Engineer: An arginine stands in the middle of this helical site, with more arginines along the same helix and leucines beside it. The target is a DUF2203 domain-containing protein from a Chloroflexota bacterium, and the binder is a nanobody.

The target sequence: MDSFDRYFTEEEANALLEELLPDIELLISTRNRIVEIQPEFDSGLQKALGNGGSHATGELLILMGRIQRLVERIQRTGALVKNLEQGLLDFPAEREGRTVYLCWQYGEPTVAYWHDIDAGFAGRQPL

The starting nanobody: QVQLAETGGGLVQPGGARTLSCAASESVSSFLSMGWYRQAPGKPRELVAEISKSGGTEYGDSLKGRFTISRDNAANTVNLQMNNLAPEDTALYYCNANVFRGGKGYSYWGQGTQVTVSS

The two are predicted to dock like this:
């Protein structure tokens, strides 16, 4: 199913990205702190939040809670947090009559790539 | 090194109100987030309220509606208005700030201010 609550133009995705950047930086900073405390979370942290959070120490609980709140806040805008460790965001969009993702990775200056929904980051192409 | 100084703690009667203030040694407008956490004896430190650089706010689940966080860029503080206080709100309240510099995140904590709610 290729139905989303919001579809973005390139201009809209870039404008939203500019607004979200501080939250994305906090998300990445928080994830990196978690990995410093518990190196086994270097991969799969987003999935582990549903399983591992109840066993965490006091500081780790604070950090994991912040991750969850930040992801929720970002996703309420219609952007999708696809990968915490690489800082990947996707923005649902229409391109040539079909639904695609506009794709951005933390560190890139703008939203400049797209891919089909099932192609993932590895299949992305320049806009 | 960011330094955070909490003020406004003390003894308050049930149903009362209190404002906590956190002054920072650097401009609060440049921080990724600031917030308040609390810790009661024998319990883990928990979120009370958090405000991001973008202005978004988050509150602990049991605190929604009674507490309000705000940022005062001119006074260089982050404030927590607490209303309708109950004995369950008795705790040491900590200010937290998170910054991002040189591609790296740093987290700072104040020493805490005690709020005690008792009749």
């Amino acid at each position: 199913m290729d139905s989303f609550d919001r579809y973005f133009t390139e201009e809209e995705a870039n404008a939203l990205l500019e607004e979200l950047l501080p939250d994305i930086e906090l998300l990445i900073s928080t994830r990196n702190r978690i990995v410093e405390i518990q190196p086994e979370f270097d991969s799969g942290l987003q999935k582990a939040l549903g399983n591992g959070g109840s066993h965490a120490t006091g500081e780790l609980l604070i950090l994991m809670g912040r991750i969850q709140r930040l992801v929720e806040r970002i996703q309420r805008t219609g952007a999708l947090v696809k990968n915490l460790e690489q800082g990947l965001l996707d923005f649902p969009a229409e391109r040539e009559g079909r639904t695609v993702y506009l794709c951005w990775q933390y560190g890139e200056p703008t939203v400049a790539y797209w891919h089909d929904i099932d192609a993932g980051f590895a299949g992305r192409q320049p806009l | 090194q960011v330094q955070l100084a909490e003020t406004g703690g003390g003894l308050v009667q049930p149903g009362g109100a209190r404002t906590l203030s956190c002054a920072a040694s650097e401009s609060v407008s440049s921080f990724l987030s600031m917030g308040w956490y609390r810790q009661a004896p024998g319990k883990p430190r928990e979120l009370v309220a958090e405000i991001s650089k973008s202005g978004g706010t988050e509150y602990g689940d049991s605190l929604k509606g009674r507490f309000t966080i705000s940022r005062d860029n001119a006074a260089n503080t982050v404030n927590l208005q607490m209303n309708n206080l109950a004995p369950e709100d008795t705790a040491l309240y900590y200010c937290n700030a998170n910054v991002f510099r040189g591609g790296k995140g740093y987290s700072y904590w104040g020493q805490g201010t005690q709020v005690t709610v008792s009749s």

How do they meet?

Analyst: Every structure and binding effect here is a prediction from modelled interfaces, not a measurement. Numbering runs sequentially along each chain, not by an antibody scheme. That arginine is the target's R66, held by the nanobody's Y37, E50, N96 and N98. CDR2 reaches the target's R69, R73 and R76, CDR1 and CDR3 cover the helix around its L26, and framework residues lean on its I62.

Engineer: The first step changes L to V at position 32, G to Q at 56, T to Q at 57 and N to D at 98. L32 lies against the target's P22, E25 and L26, G56 and T57 graze R73, and N98 touches L26 and hydrogen-bonds to R66. What happens?

Analyst: The calculation has no real preference, so the baseline stays. D98 forms a salt bridge to R66 and Q56 meets R73, but the nanobody's E50 and E58 lose their bridges to those same arginines. The changes may cancel.

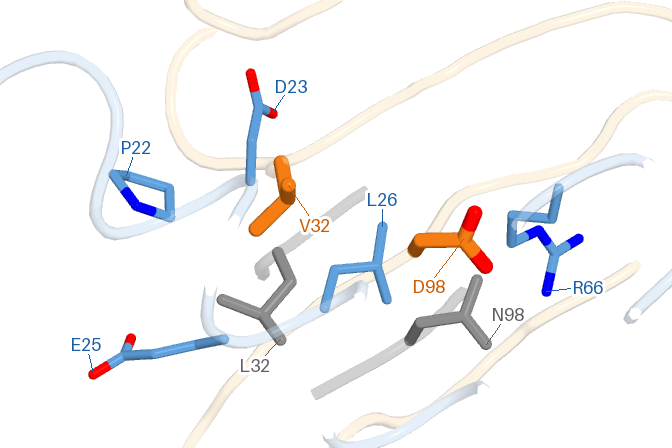
L to V at 32 and N to D at 98 near target P22, L26 and R66, with old side chains gray, new ones orange and target residues blue. Throughout, dashed lines are the polar contacts of just the one model drawn; a bond that most other predictions lack is treated as absent in the text.

Engineer: What about L to K at position 32, E to D at 50, T to D at 57 and N to G at 96? Besides those L32 and T57 contacts, E50 pairs with the target's R66 and R69, and N96 bonds to R66.

Analyst: A large predicted loss, and the set is dropped. No reliable binding arrangement emerges. Putting a charge against L26 while altering R66's partners could be responsible, but the mutations can't be separated.

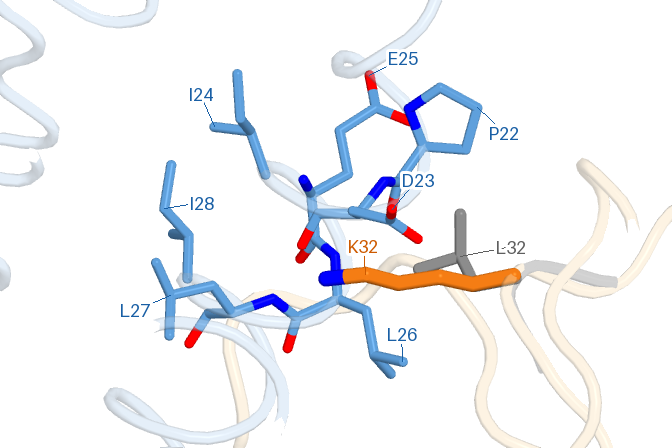
L to K at 32, overlaid on the earlier pose, near target P22, E25 and L26.

Engineer: In CDR3, take F to Y at position 100 and G to D at 102. F100 rests on the target's E25 and S29, while G102 has no lasting contact.

Analyst: Predicted affinity is about level, and neither is kept. Y100 retains only S29, and D102 finds no partner, so the new polar groups apparently add little.

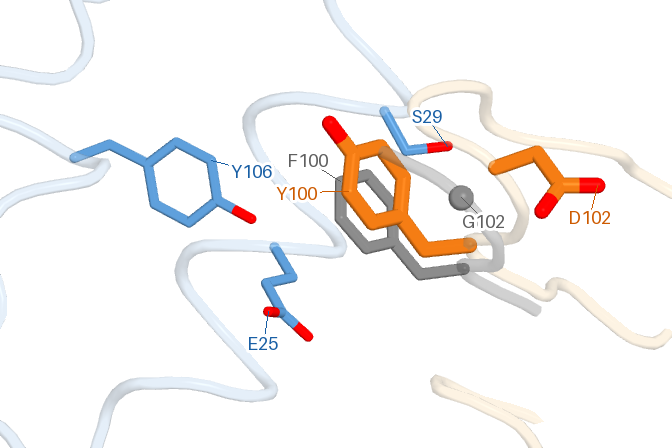
F to Y at 100 and G to D at 102, with target E25 and S29.

Engineer: And F to M at position 100, with S to D at 107? The same ring is replaced, and S107 has no regular partner.

Analyst: The pair is predicted to stabilize the complex and becomes the baseline. M100 only brushes E25, while D107 makes a salt bridge to R66, which lets go of the nanobody's Y37, E50 and N96 bonds. The nanobody's K104 now pairs with E36, and its G105 backbone bonds to S29. The new carboxylate plausibly seats CDR3 better, though its effect isn't isolated.

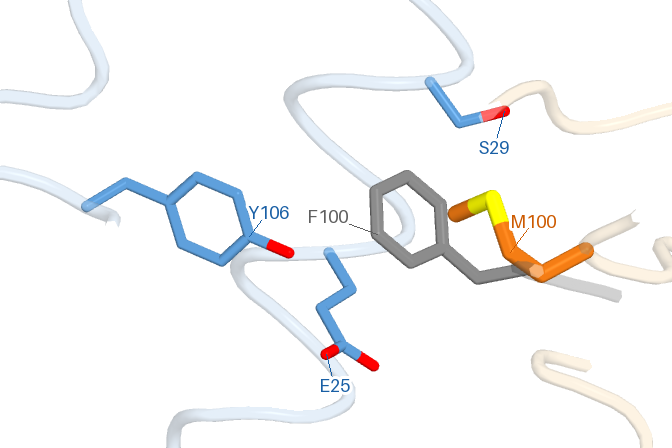
F to M at 100 beside target E25 and S29.

Engineer: How about G to D at position 102 and K to R at 104? G102 is still free, and K104 has that bridge to the target's E36.

Analyst: No appreciable change is expected, so the baseline holds. R104 keeps the bridge but comes near the target's R33, a like charge. D102 again engages nothing.

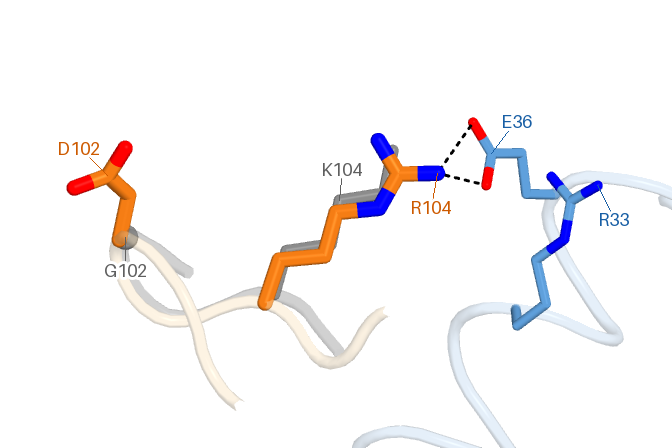
K to R at 104 and G to D at 102, with target R33 and E36.

Engineer: Suppose we change S to W at position 52 and D to W at 107. S52 hydrogen-bonds to the target's D23, and D107 pairs with R66.

Analyst: That is expected to reduce affinity sharply, and it is discarded. W52 contacts L26, R66 and L70, and W107 contacts R33 and L63. The extra surface probably can't repay the lost hydrogen bond and salt bridge, and the rings may crowd the site.

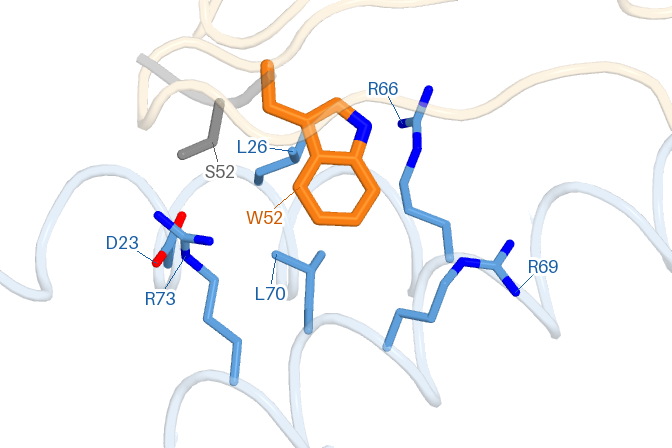
S to W at 52 among target D23, L26, R66 and L70.

Engineer: What does S to T at position 52 do alone, given the serine's bond to D23?

Analyst: It is neutral in the calculation, and serine stays. Threonine's hydroxyl makes the same bond, and there seems to be room for its methyl group.

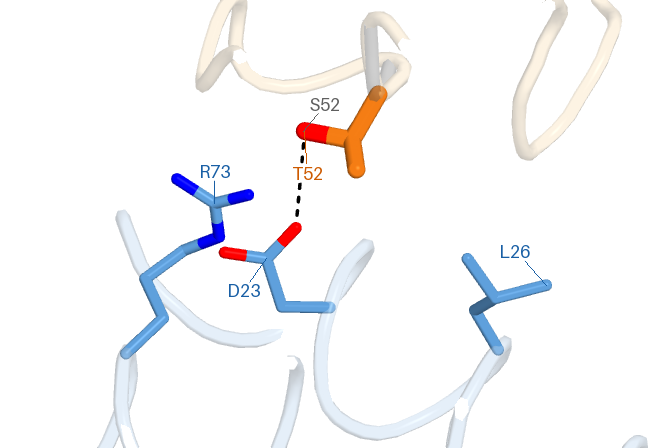
S to T at 52 with target D23, L26 and R73.

Engineer: Next is G to Y at position 105, where the backbone bonds to the target's S29. What is predicted?

Analyst: It strongly destabilizes the modelled complex, so glycine remains. Y105 lies on L26 and S29 and bonds to R66, but the backbone bond disappears, as does the bridge from the nanobody's K104 to E36. Glycine likely lets the loop hug the helix in a way that tyrosine cannot.

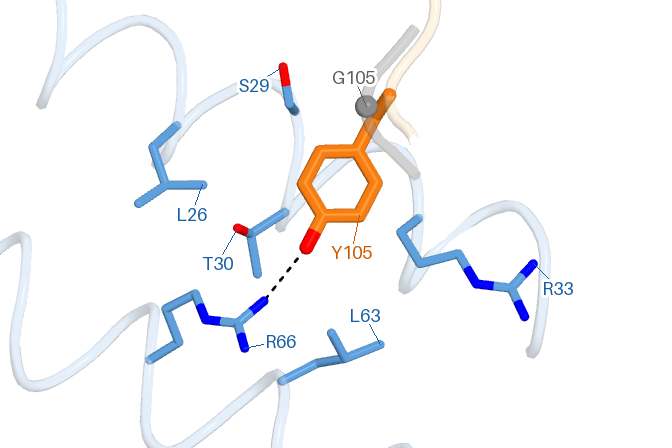
G to Y at 105 near target L26, S29 and R66.

Engineer: And K to R at position 104 by itself, where lysine pairs with E36?

Analyst: Neither a predicted gain nor a loss, and it isn't adopted. Arginine keeps the bridge, suggesting that either positive group serves.

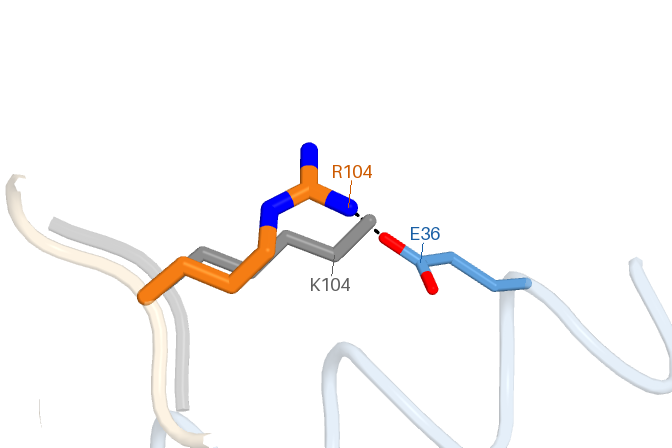
K to R at 104 with target E36.

Engineer: Consider S to D at position 54 with N to G at 96. S54 bonds to the target's D23, and N96 now only skims R66.

Analyst: This is heavily disfavored by the calculation and set aside. The model finds no convincing docking. D54 might repel D23, and glycine might loosen the base of CDR3. Both variants with G96 fail to dock reliably, but both carry other mutations.

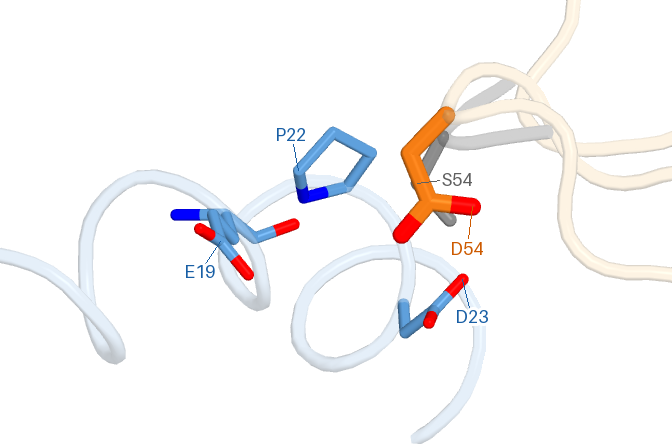
S to D at 54, overlaid on the earlier pose, near target E19, P22 and D23.

Engineer: What of T to K at position 57, which is just within reach of the target's R73?

Analyst: Expected affinity hardly moves, and the baseline stands. Lysine is equally marginal there, so this side chain probably faces mostly solvent.

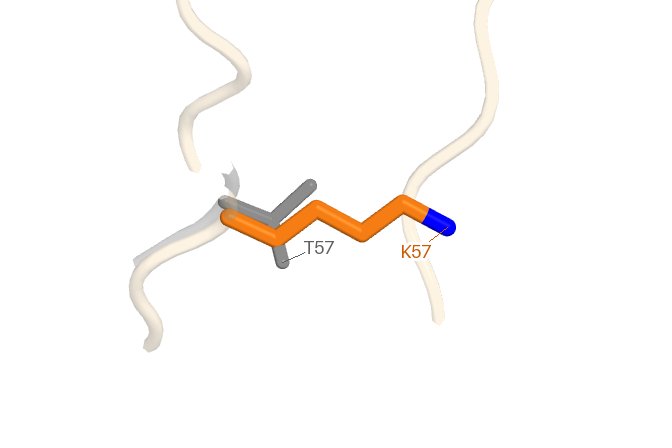
T to K at 57, with no target residue near enough to draw.

Engineer: Then E to D at position 58? The glutamate lies on the target's R69 and pairs with R73 and R76.

Analyst: This is expected to enhance affinity, and it is carried forward. D58 keeps R69 and R73 but gives up R76. The nanobody's E50 regains R66 and its S54 meets P22, although its K104 loses the E36 bridge. The shorter acid may draw CDR2 closer to the target.

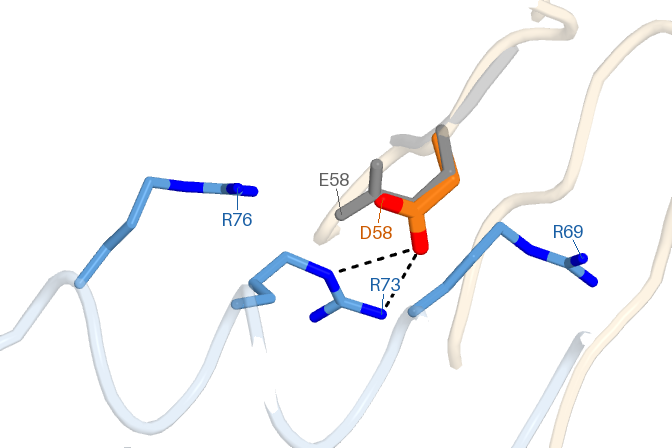
E to D at 58 with target R69, R73 and R76.

Engineer: From there, what about L to V at position 32 and S to E at 54? L32 now contacts the target's L26, while S54 touches P22 and bonds to D23.

Analyst: They are expected to hurt considerably, and neither stays. V32 covers P22 and L26, but E54 merely grazes E19, and the D23 bonds from both 52 and 54 vanish. V32 appeared earlier in a neutral set, so suspicion falls on the new acid beside the target's acidic residues.

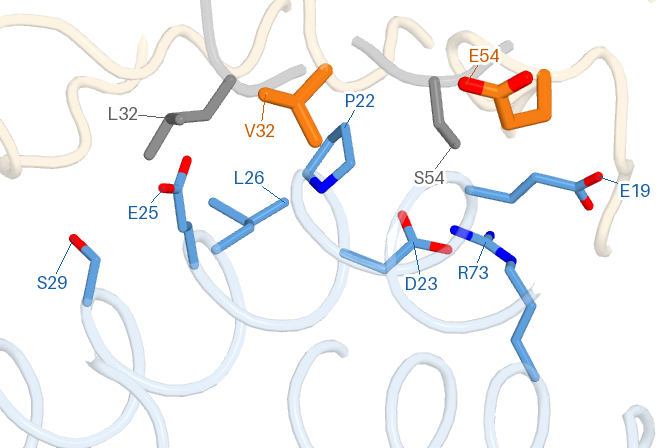
L to V at 32 and S to E at 54, with target E19, P22, D23 and L26.

Engineer: Now take V to I at position 28, S to L at 52, M to L at 100 and K to I at 104. V28 has no steady contact, S52 bonds to the target's D23, M100 touches S29, and K104 lies along N32 and E36.

Analyst: A predicted gain, giving a new baseline. L52 trades the D23 bond for contact with R73, which also bonds to the nanobody's T57 backbone. L100 rests on E25, I104 covers the target's N32 and R33, and I28 stays unengaged. Aliphatic groups may suit the carbon stems of these polar residues, but no single mutation can take the credit.

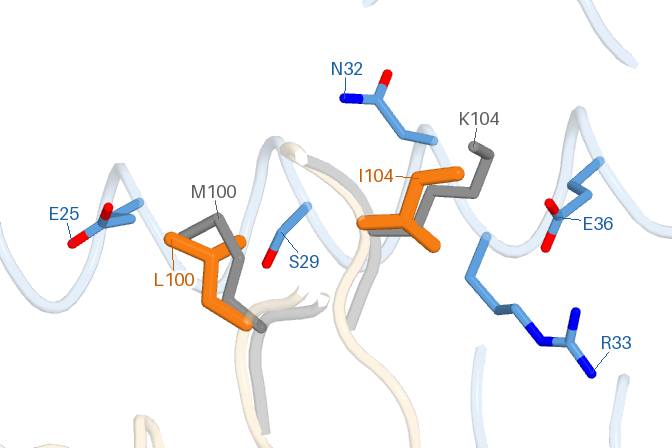
K to I at 104 and M to L at 100, near target E25, N32 and R33.

Engineer: What follows from L to S at position 52 and I to E at 104, replacing those contacts with R73, N32 and R33?

Analyst: The step is predicted to destabilize the complex, and the baseline is retained. S52 recovers D23, but E104 hardly reaches the target's N32, and the backbone bonds from the nanobody's T57 and G103 are lost. That supports aliphatic packing at one or both positions.

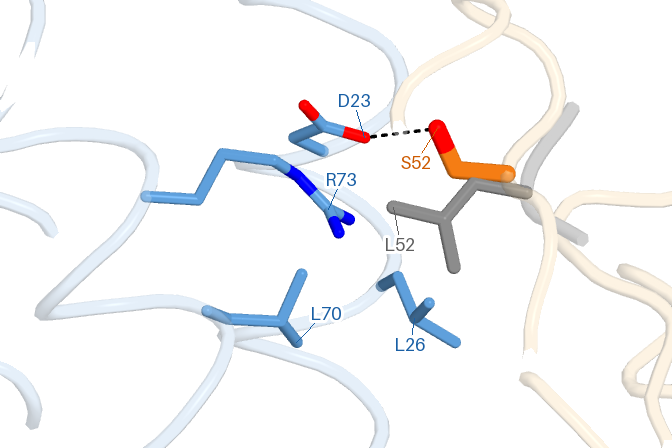
L to S at 52 with target D23, L70 and R73.

Engineer: Which design comes out best overall?

Analyst: The one carrying I28, L52, D58, L100, I104 and D107. It is predicted to bind far better than the start, with a confidently modelled interface.

Its sequence: QVQLAETGGGLVQPGGARTLSCAASESISSFLSMGWYRQAPGKPRELVAEILKSGGTDYGDSLKGRFTISRDNAANTVNLQMNNLAPEDTALYYCNANVLRGGIGYDYWGQGTQVTVSS

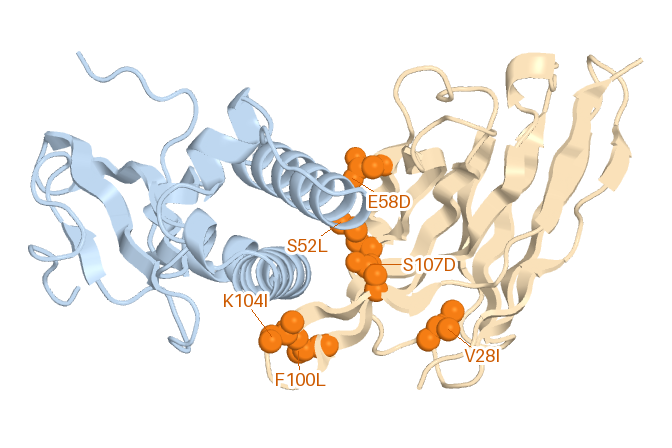
The whole final complex, target pale blue and nanobody pale orange, with side chains that differ from the start as orange spheres.

Engineer: So what does this target want from a binder?

Analyst: The predictions favor acids facing its arginines: the nanobody's E50 against R66 and R69, D107 against R66, and D58, preferred over glutamate, against R73. Around them they favor moderate aliphatic side chains, with L32 on the target's L26 and, as a group, L52, L100 and I104 on R73, E25 and R33. The nanobody's Y37, L47 and W109 supply framework packing on I62 and R69, and its Y106 bonds to E36. Serine at 54 suits the target's D23, and glycine at 105 suits the close approach to S29.

They disfavor tyrosine at 105 and, less certainly because the mutations come in groups, acids at 54 or 104, tryptophans at 52 and 107, and glycine at 96. Added charge at 57 or 102 brings no predicted benefit.